Side-chain replacements in a nanobody against a cyanobacterial acylphosphatase

The nanobody studied here covers a helix and an adjoining strand on the surface of an acylphosphatase from Cyanophyceae. The helix presents acidic, basic and nonpolar side chains, while the strand offers exposed backbone groups. All structures and outcomes below are computed predictions, and none has been tested by experiment.

The target sequence is: MVPSNSSTSSSAICQHAIISGRVQGVGYRYTTQEQATRLGLVGWVRNLPDGQVEAMVEGDRTQVQKLVDWLDSGPPAARVESVVIEEQSLQNFERFEIRRS

The starting nanobody sequence is: QVQLVESGGGLVQAGGSLRLSCAASGRTISDYRMAWFRQAPGKEREFVAAVFRAGSTFYADSVKGRFTISRDNAKNTVFLQMNSLKPEDTAVYYCAAYSRPSDFRLASNYDYWGQGTQVTVSS

Folding the sequences together gives this model.
Amino acid sequence: MVPSNSSTSSSAICQHAIISGRVQGVGYRYTTQEQATRLGLVGWVRNLPDGQVEAMVEGDRTQVQKLVDWLDSGPPAARVESVVIEEQSLQNFERFEIRRS
Amino acid sequence: QVQLVESGGGLVQAGGSLRLSCAASGRTISDYRMAWFRQAPGKEREFVAAVFRAGSTFYADSVKGRFTISRDNAKNTVFLQMNSLKPEDTAVYYCAAYSRPSDFRLASNYDYWGQGTQVTVSS
Repeated sequence: MVPSNSSTSSSAICQHAIISGRVQGVGYRYTTQEQATRLGLVGWVRNLPDGQVEAMVEGDRTQVQKLVDWLDSGPPAARVESVVIEEQSLQNFERFEIRRS
Repeated sequence: QVQLVESGGGLVQAGGSLRLSCAASGRTISDYRMAWFRQAPGKEREFVAAVFRAGSTFYADSVKGRFTISRDNAKNTVFLQMNSLKPEDTAVYYCAAYSRPSDFRLASNYDYWGQGTQVTVSS
């Protein structure tokens, strides 16, 4: 296999994340949207009724992994205790939105 | 401030397994992303695996499915379970750490490094 054109092939992925800890009411969703947009990622983020944050993040594998690095810390007021990731099929989102639950 | 010491390296036949340990001292690893890199003779240090503070893990394609990184913050220790070892896994393995979000694949982003443990896989 010749890798020349494959060097331009993107390995787009979609990942589902559940974030636990002190993660609501601390600017988590808004800073996540800002970071995702900077990284060229699409998807969404929302608060769950049980106090967790849920996200779907789609785009280039490298950039998704950088966003997960951000999610591991969150904004200064957050205390992230767990980030559970599950790979999903591509959803073909068009932008990164904050969803209200 | 964080000191990292690797252990568990050695000689193993292809297809075998090894478990590396990285003991940290000076500060708790609970605030750090932790990773393993490796360096074969004459080659640059390359990324192997990372585990973030909250448990997310990442692997180089060459080791995915064969290696498992884990952390035990209570013991201040990181592990690399290496299964189905191949001669191309022969290298010095280094434990490394960084604290602020960055790019875990780039060695230059890591602030602290161990001195390494040799892994040799014979055919």

Residues are numbered sequentially along each chain, not by an antibody scheme. The site runs from R61 to S73 on the target's helix and from V80 to I85 on its strand. Each trial makes one replacement in the working design, the best binder so far, which is initially the starting nanobody.

The first trial is A54M, in CDR2, and the variant's affinity probably sinks far below that of the working design. The alanine lies against target S82 and V83, and its backbone hydrogen-bonds to target D72 and V83. With methionine, no reliable binding arrangement emerges. A backbone held so close to the strand probably leaves little room for a long side chain, and alanine stays.

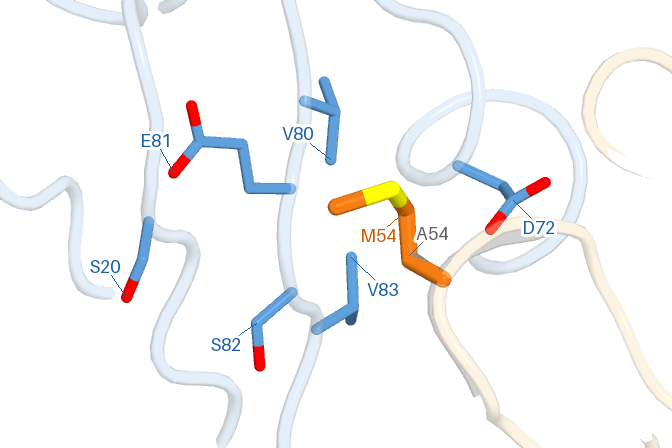
A54M laid onto the earlier pose near target D72, S82 and V83, with the old side chain gray, the new one orange and target residues blue. These views use one predicted model apiece and draw its polar contacts as dashes; the text goes by what most predictions agree on, which may be fewer bonds.

Grafting Y98R onto CDR3 leaves the predicted grip on the target about the same. The tyrosine's hydrogen bond to target D69 becomes a salt bridge from arginine. The charges are complementary, but one favorable polar contact may simply be standing in for another, and the working design keeps tyrosine.

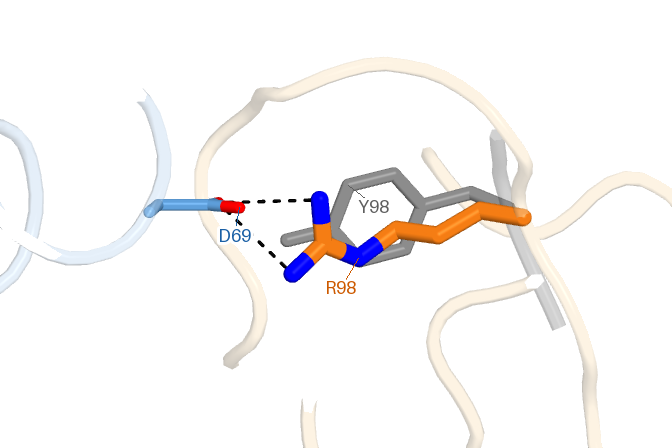
Y98R beside target D69.

After S56W, in CDR2, the binder likely binds far more loosely. Serine donates a hydrogen bond to the backbone of target V83, whereas the tryptophan variant cannot be placed with confidence. The bulky ring presumably crowds the strand where a small hydroxyl fits, so serine is retained.

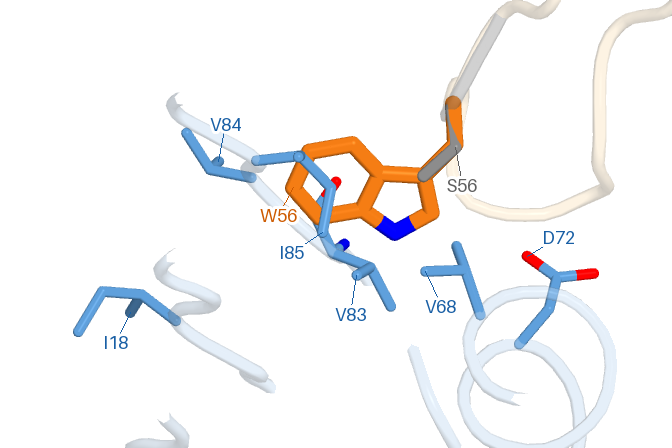
S56W laid onto the earlier pose near target V68, V83 and I85.

Computed scoring places Y98H, in CDR3, far below the working design. Tyrosine hydrogen-bonds to target D69, but histidine yields no dependable model of the complex. Although histidine can also donate a hydrogen bond, it is shorter than tyrosine or arginine and may not reach the carboxylate. It is discarded.

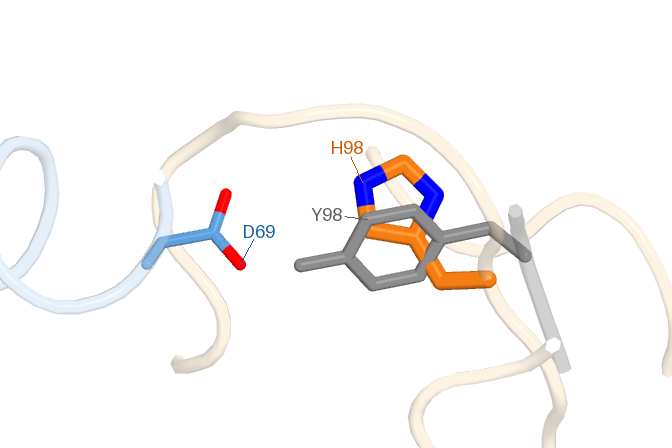
Y98H beside target D69.

With F52L, in CDR2, affinity probably rises above that of the working design. Phenylalanine rests on target V68, D69 and D72, and leucine keeps the contacts with V68 and D72. Elsewhere, binder R105 gains a hydrogen bond to target T62, while binder A54 ceases to pack against target V83. Leucine may let the loops settle better around the helix while still providing a nonpolar surface. F52L enters the working design.

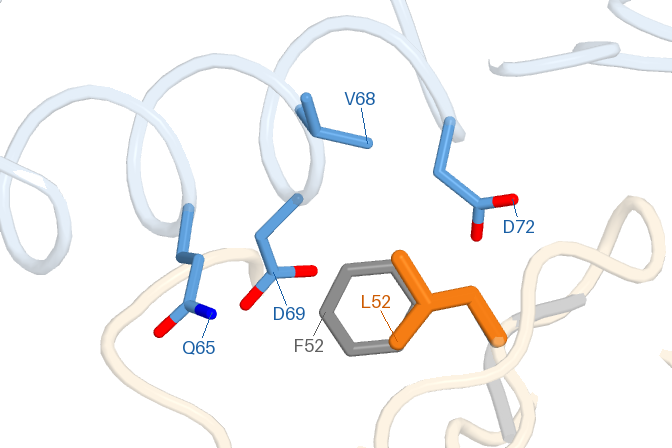
F52L among target Q65, V68, D69 and D72.

Introducing S102Y into CDR3 is predicted to loosen the grip. This position bonds to target D69 through its backbone both before and after the change, and the tyrosine ring finds no partner of its own. Binder R33 and F104 gain packing against that aspartate, so the contacts do not explain the decline. Serine remains.

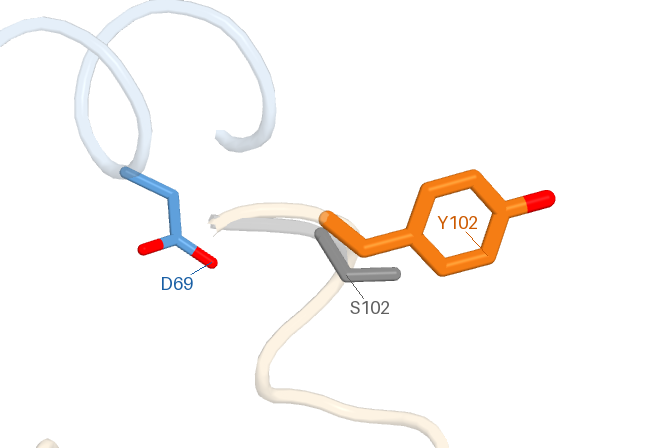
S102Y beside target D69.

After P101H, also in CDR3, binding is likely much weaker. Proline sits against target D69 and W70, and the histidine variant has no trustworthy pose. Proline restricts the backbone and offers a compact nonpolar ring, and a larger, polar residue may upset both the loop's shape and its fit. The replacement is dropped.

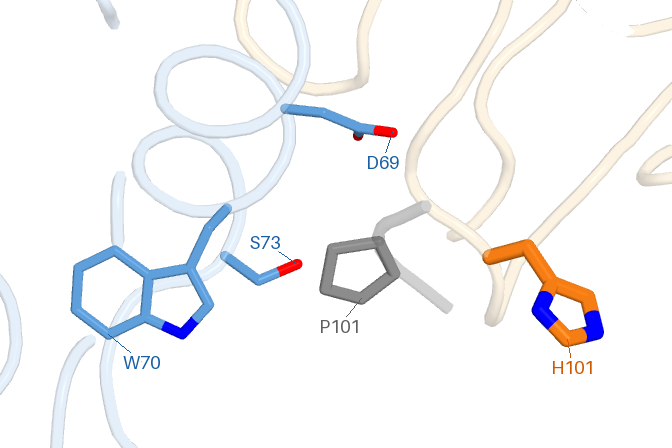
P101H laid onto the earlier pose near target D69, W70 and S73.

Y98R is tried again, now in the design carrying L52, and is predicted to rank above the working design. A salt bridge to target D69 again replaces the hydrogen bond. Binder D103 also gains a salt bridge to target K66, and the packing of binder L52 shifts from target V68 to D69. Binder R53 stops packing on target D72, and binder S56 loses its bond to target V83. Since the same replacement was neutral alongside F52, its value appears to depend on the residue at position 52, perhaps through a small change in how the binder sits. The working design now carries F52L and Y98R.

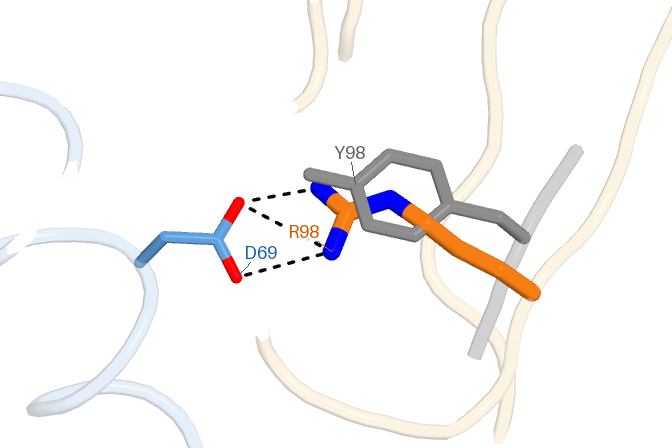
Y98R and target D69, in the design carrying L52.

The affinity of the CDR1 variant R33T probably falls far below that of the working design. The arginine forms salt bridges with target D69 and D72, packs against D72, and hydrogen-bonds to target S73 and the backbone of D69. Threonine gives no convincing complex. Being short and neutral, it is unlikely to span these groups or offset their charge, and arginine is kept.

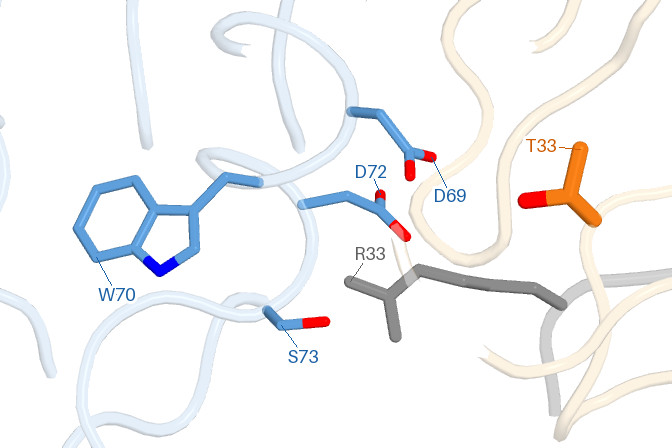
R33T facing target D69, W70, D72 and S73.

Grafting F58L onto CDR2 leaves the modelled grip essentially unchanged. Leucine covers target Q65 and V68 as phenylalanine does, suggesting that an aromatic ring is not required. Binder L52 and S56 regain their contacts with target V68 and V83, and the backbone of binder Y59 bonds to target Q65. Against this, binder S102 and R105 lose hydrogen bonds to target D69 and Q65, and binder D103 no longer packs on target K66. Gains in and near CDR2 seem to balance losses in CDR3, and phenylalanine stays.

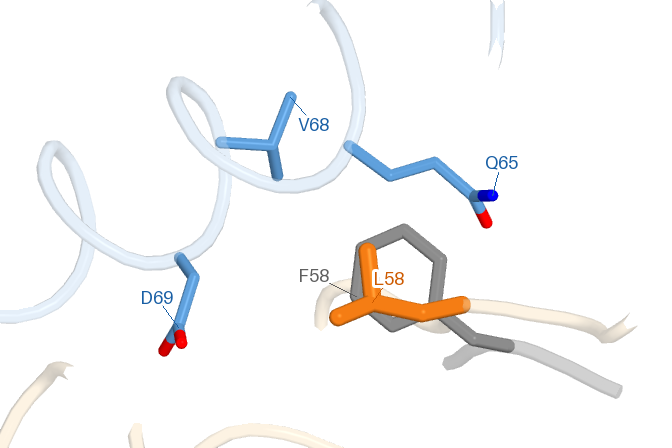
F58L beside target Q65, V68 and D69.

After F104N, in CDR3, the binder likely holds the target far more loosely. Phenylalanine lies against target Q65, while the asparagine variant finds no credible placement. An amide could in principle pair with glutamine, but the useful feature here seems to be the ring's broad nonpolar face. F104 is retained.

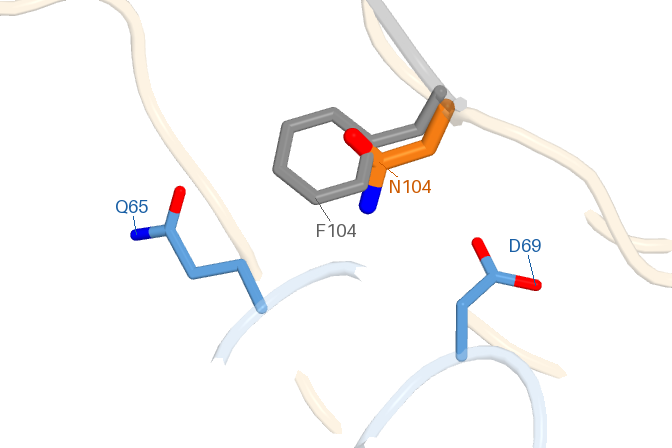
F104N laid onto the earlier pose near target Q65 and D69.

The predictions put R53Y, in CDR2, far below the working design. The arginine's backbone bonds to target D72, and its side chain bonds to the backbone of target D72 and V80. With tyrosine the pose becomes uncertain. A rigid ring with a hydroxyl probably cannot reproduce the way a flexible arginine reaches carbonyls on both helix and strand, and the change is set aside.

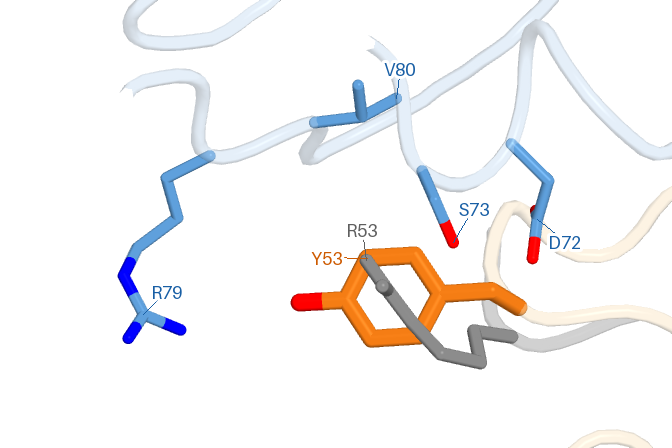
R53Y laid onto the earlier pose near target D72, S73, R79 and V80.

With L52N, in CDR2, affinity probably drops far beneath that of the working design. Leucine packs against target D69 and D72, whereas asparagine hydrogen-bonds to the backbone of D72 in a different overall pose. The two residues are similar in size, so nonpolar character seems to matter even beside acidic residues. Leucine stays.

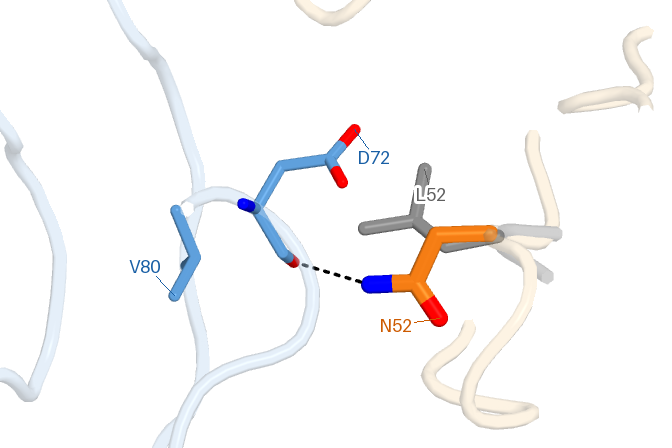
L52N near target D72 and V80, with the old binder laid onto the new pose.

Placing R98F in CDR3 greatly loosens the predicted grip. Arginine pairs with target D69, and phenylalanine gives no reliable pose. It has neither arginine's charge nor tyrosine's hydroxyl, which, together with the histidine result, suggests that this position needs a hydrogen-bond donor with a long reach. Arginine is kept.

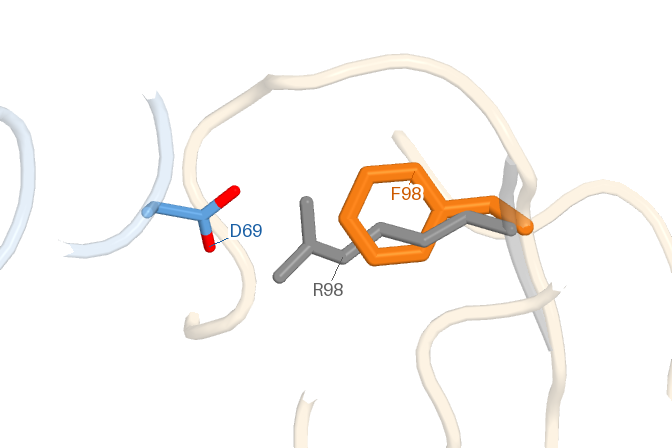
R98F laid onto the earlier pose near target D69.

After R33E, in CDR1, the binder likely binds much more weakly. Arginine engages target D69, D72 and S73, but no confident complex is found with glutamate. Its negative charge would be expected to repel the aspartates that arginine attracts, and the replacement is rejected.

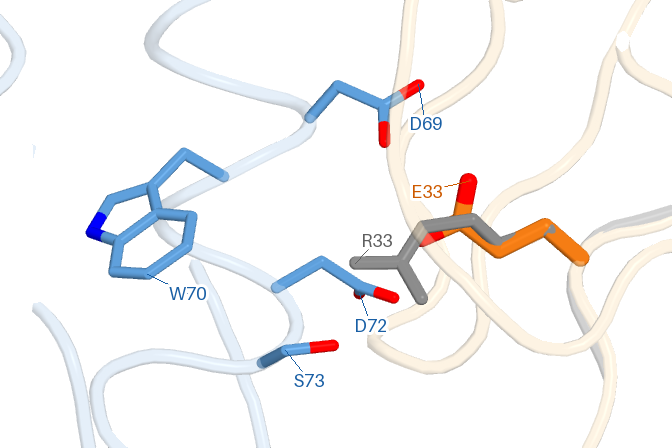
R33E laid onto the earlier pose near target D69, D72 and S73.

Computed scoring places F104G, in CDR3, below the working design. The ring's contact with target Q65 disappears, and glycine only grazes target D69, although binder L52 and A54 recover their packing on target V68 and V83. As with asparagine, losing the ring appears costly, but the contacts do not show why glycine does less harm. Phenylalanine remains.

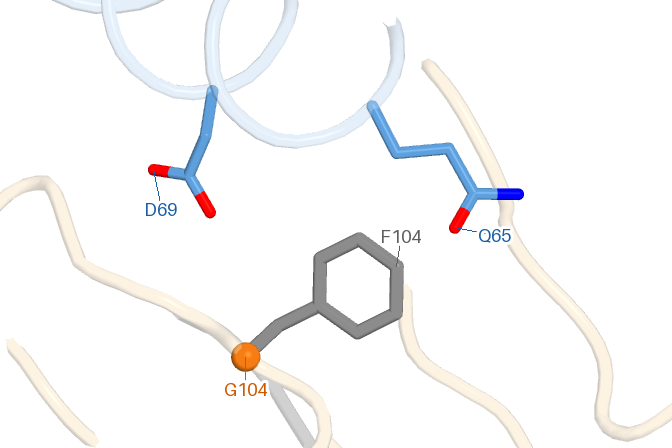
F104G beside target Q65 and D69.

The affinity of the R33I variant, altered in CDR1, probably sinks far below that of the working design. Isoleucine can supply none of arginine's polar bonds to target D69, D72 and S73, and its complex is not modelled with confidence. Since polar, acidic and nonpolar substitutes all fare poorly, a long, positively charged side chain seems to be needed. R33 stays.

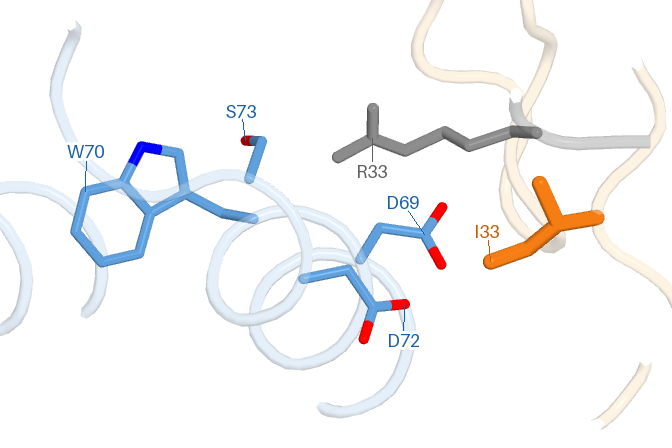
R33I facing target D69, W70, D72 and S73.

Grafting D103G onto CDR3 is expected to weaken the grip greatly. Aspartate packs against target K66 and forms a salt bridge with it. The glycine variant adopts another pose, in which this position's backbone bonds to target D72. The lost charge pair, a more flexible loop, or both may be responsible, and aspartate is retained.

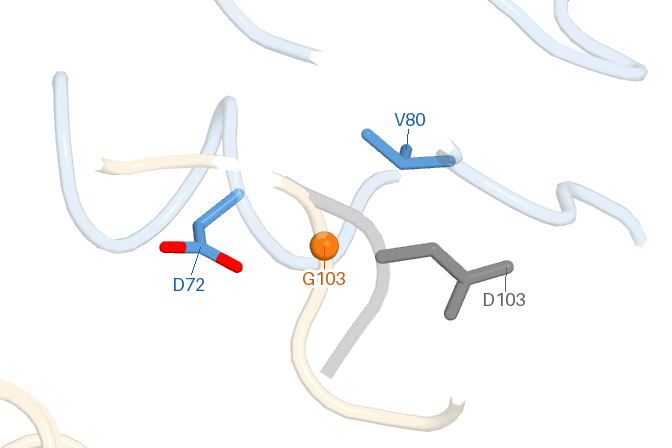
D103G near target D72 and V80, with the old binder laid onto the new pose.

After L52V, in CDR2, binding is likely far looser. Leucine rests on target D69 and D72, while valine produces no dependable pose. Valine is nonpolar but shorter and branched close to the backbone, so it may fail to reach the helix as leucine and phenylalanine do. The working design is unchanged.

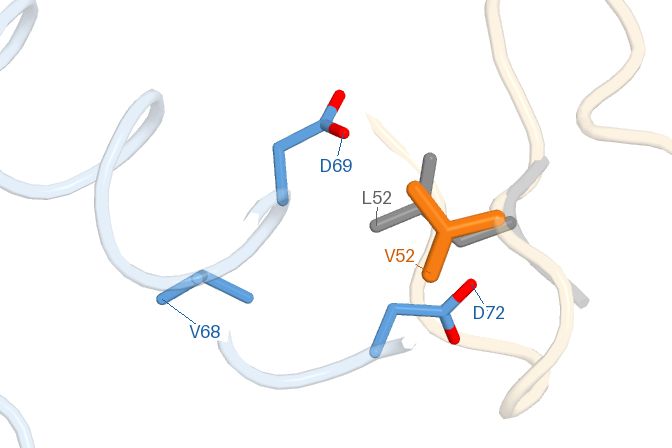
L52V laid onto the earlier pose near target V68, D69 and D72.

The best design overall carries F52L and Y98R. It is predicted to bind far better than the starting nanobody, with a confidently modelled interface.

Its sequence is: QVQLVESGGGLVQAGGSLRLSCAASGRTISDYRMAWFRQAPGKEREFVAAVLRAGSTFYADSVKGRFTISRDNAKNTVFLQMNSLKPEDTAVYYCAARSRPSDFRLASNYDYWGQGTQVTVSS

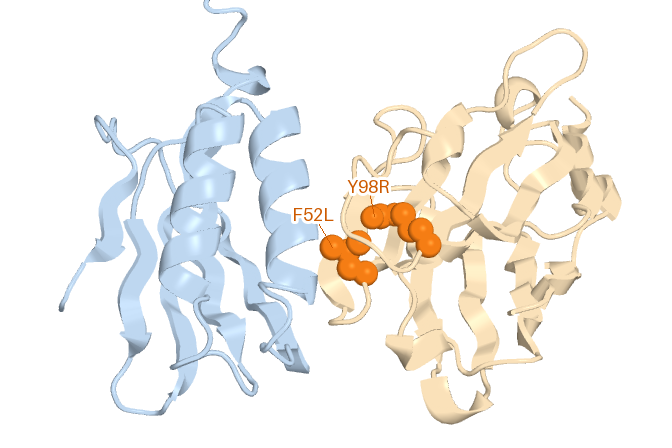
The whole final complex, with the target pale blue, the binder pale orange and the side chains that differ from the start as orange spheres.

The predictions favor a binder organized around the target's acidic pair, D69 and D72. Binder R33 bridges both, binder R53 ties the helix to the strand through backbone carbonyls, and binder position 98 needs a long donor directed at target D69, preferably arginine when position 52 is leucine. The target's K66 is best met by the binder's D103. Around these polar contacts, the predictions favor leucine at binder position 52, phenylalanine or leucine at 58, proline at 101 near target W70, and phenylalanine at 104 against target Q65, with the small residues at 54, 56 and 102 preserved. They argue against bulky side chains at those small positions, against a shorter or polar substitute for leucine 52, against giving up the ring at 104, and against removing or reversing the charges that face the helix.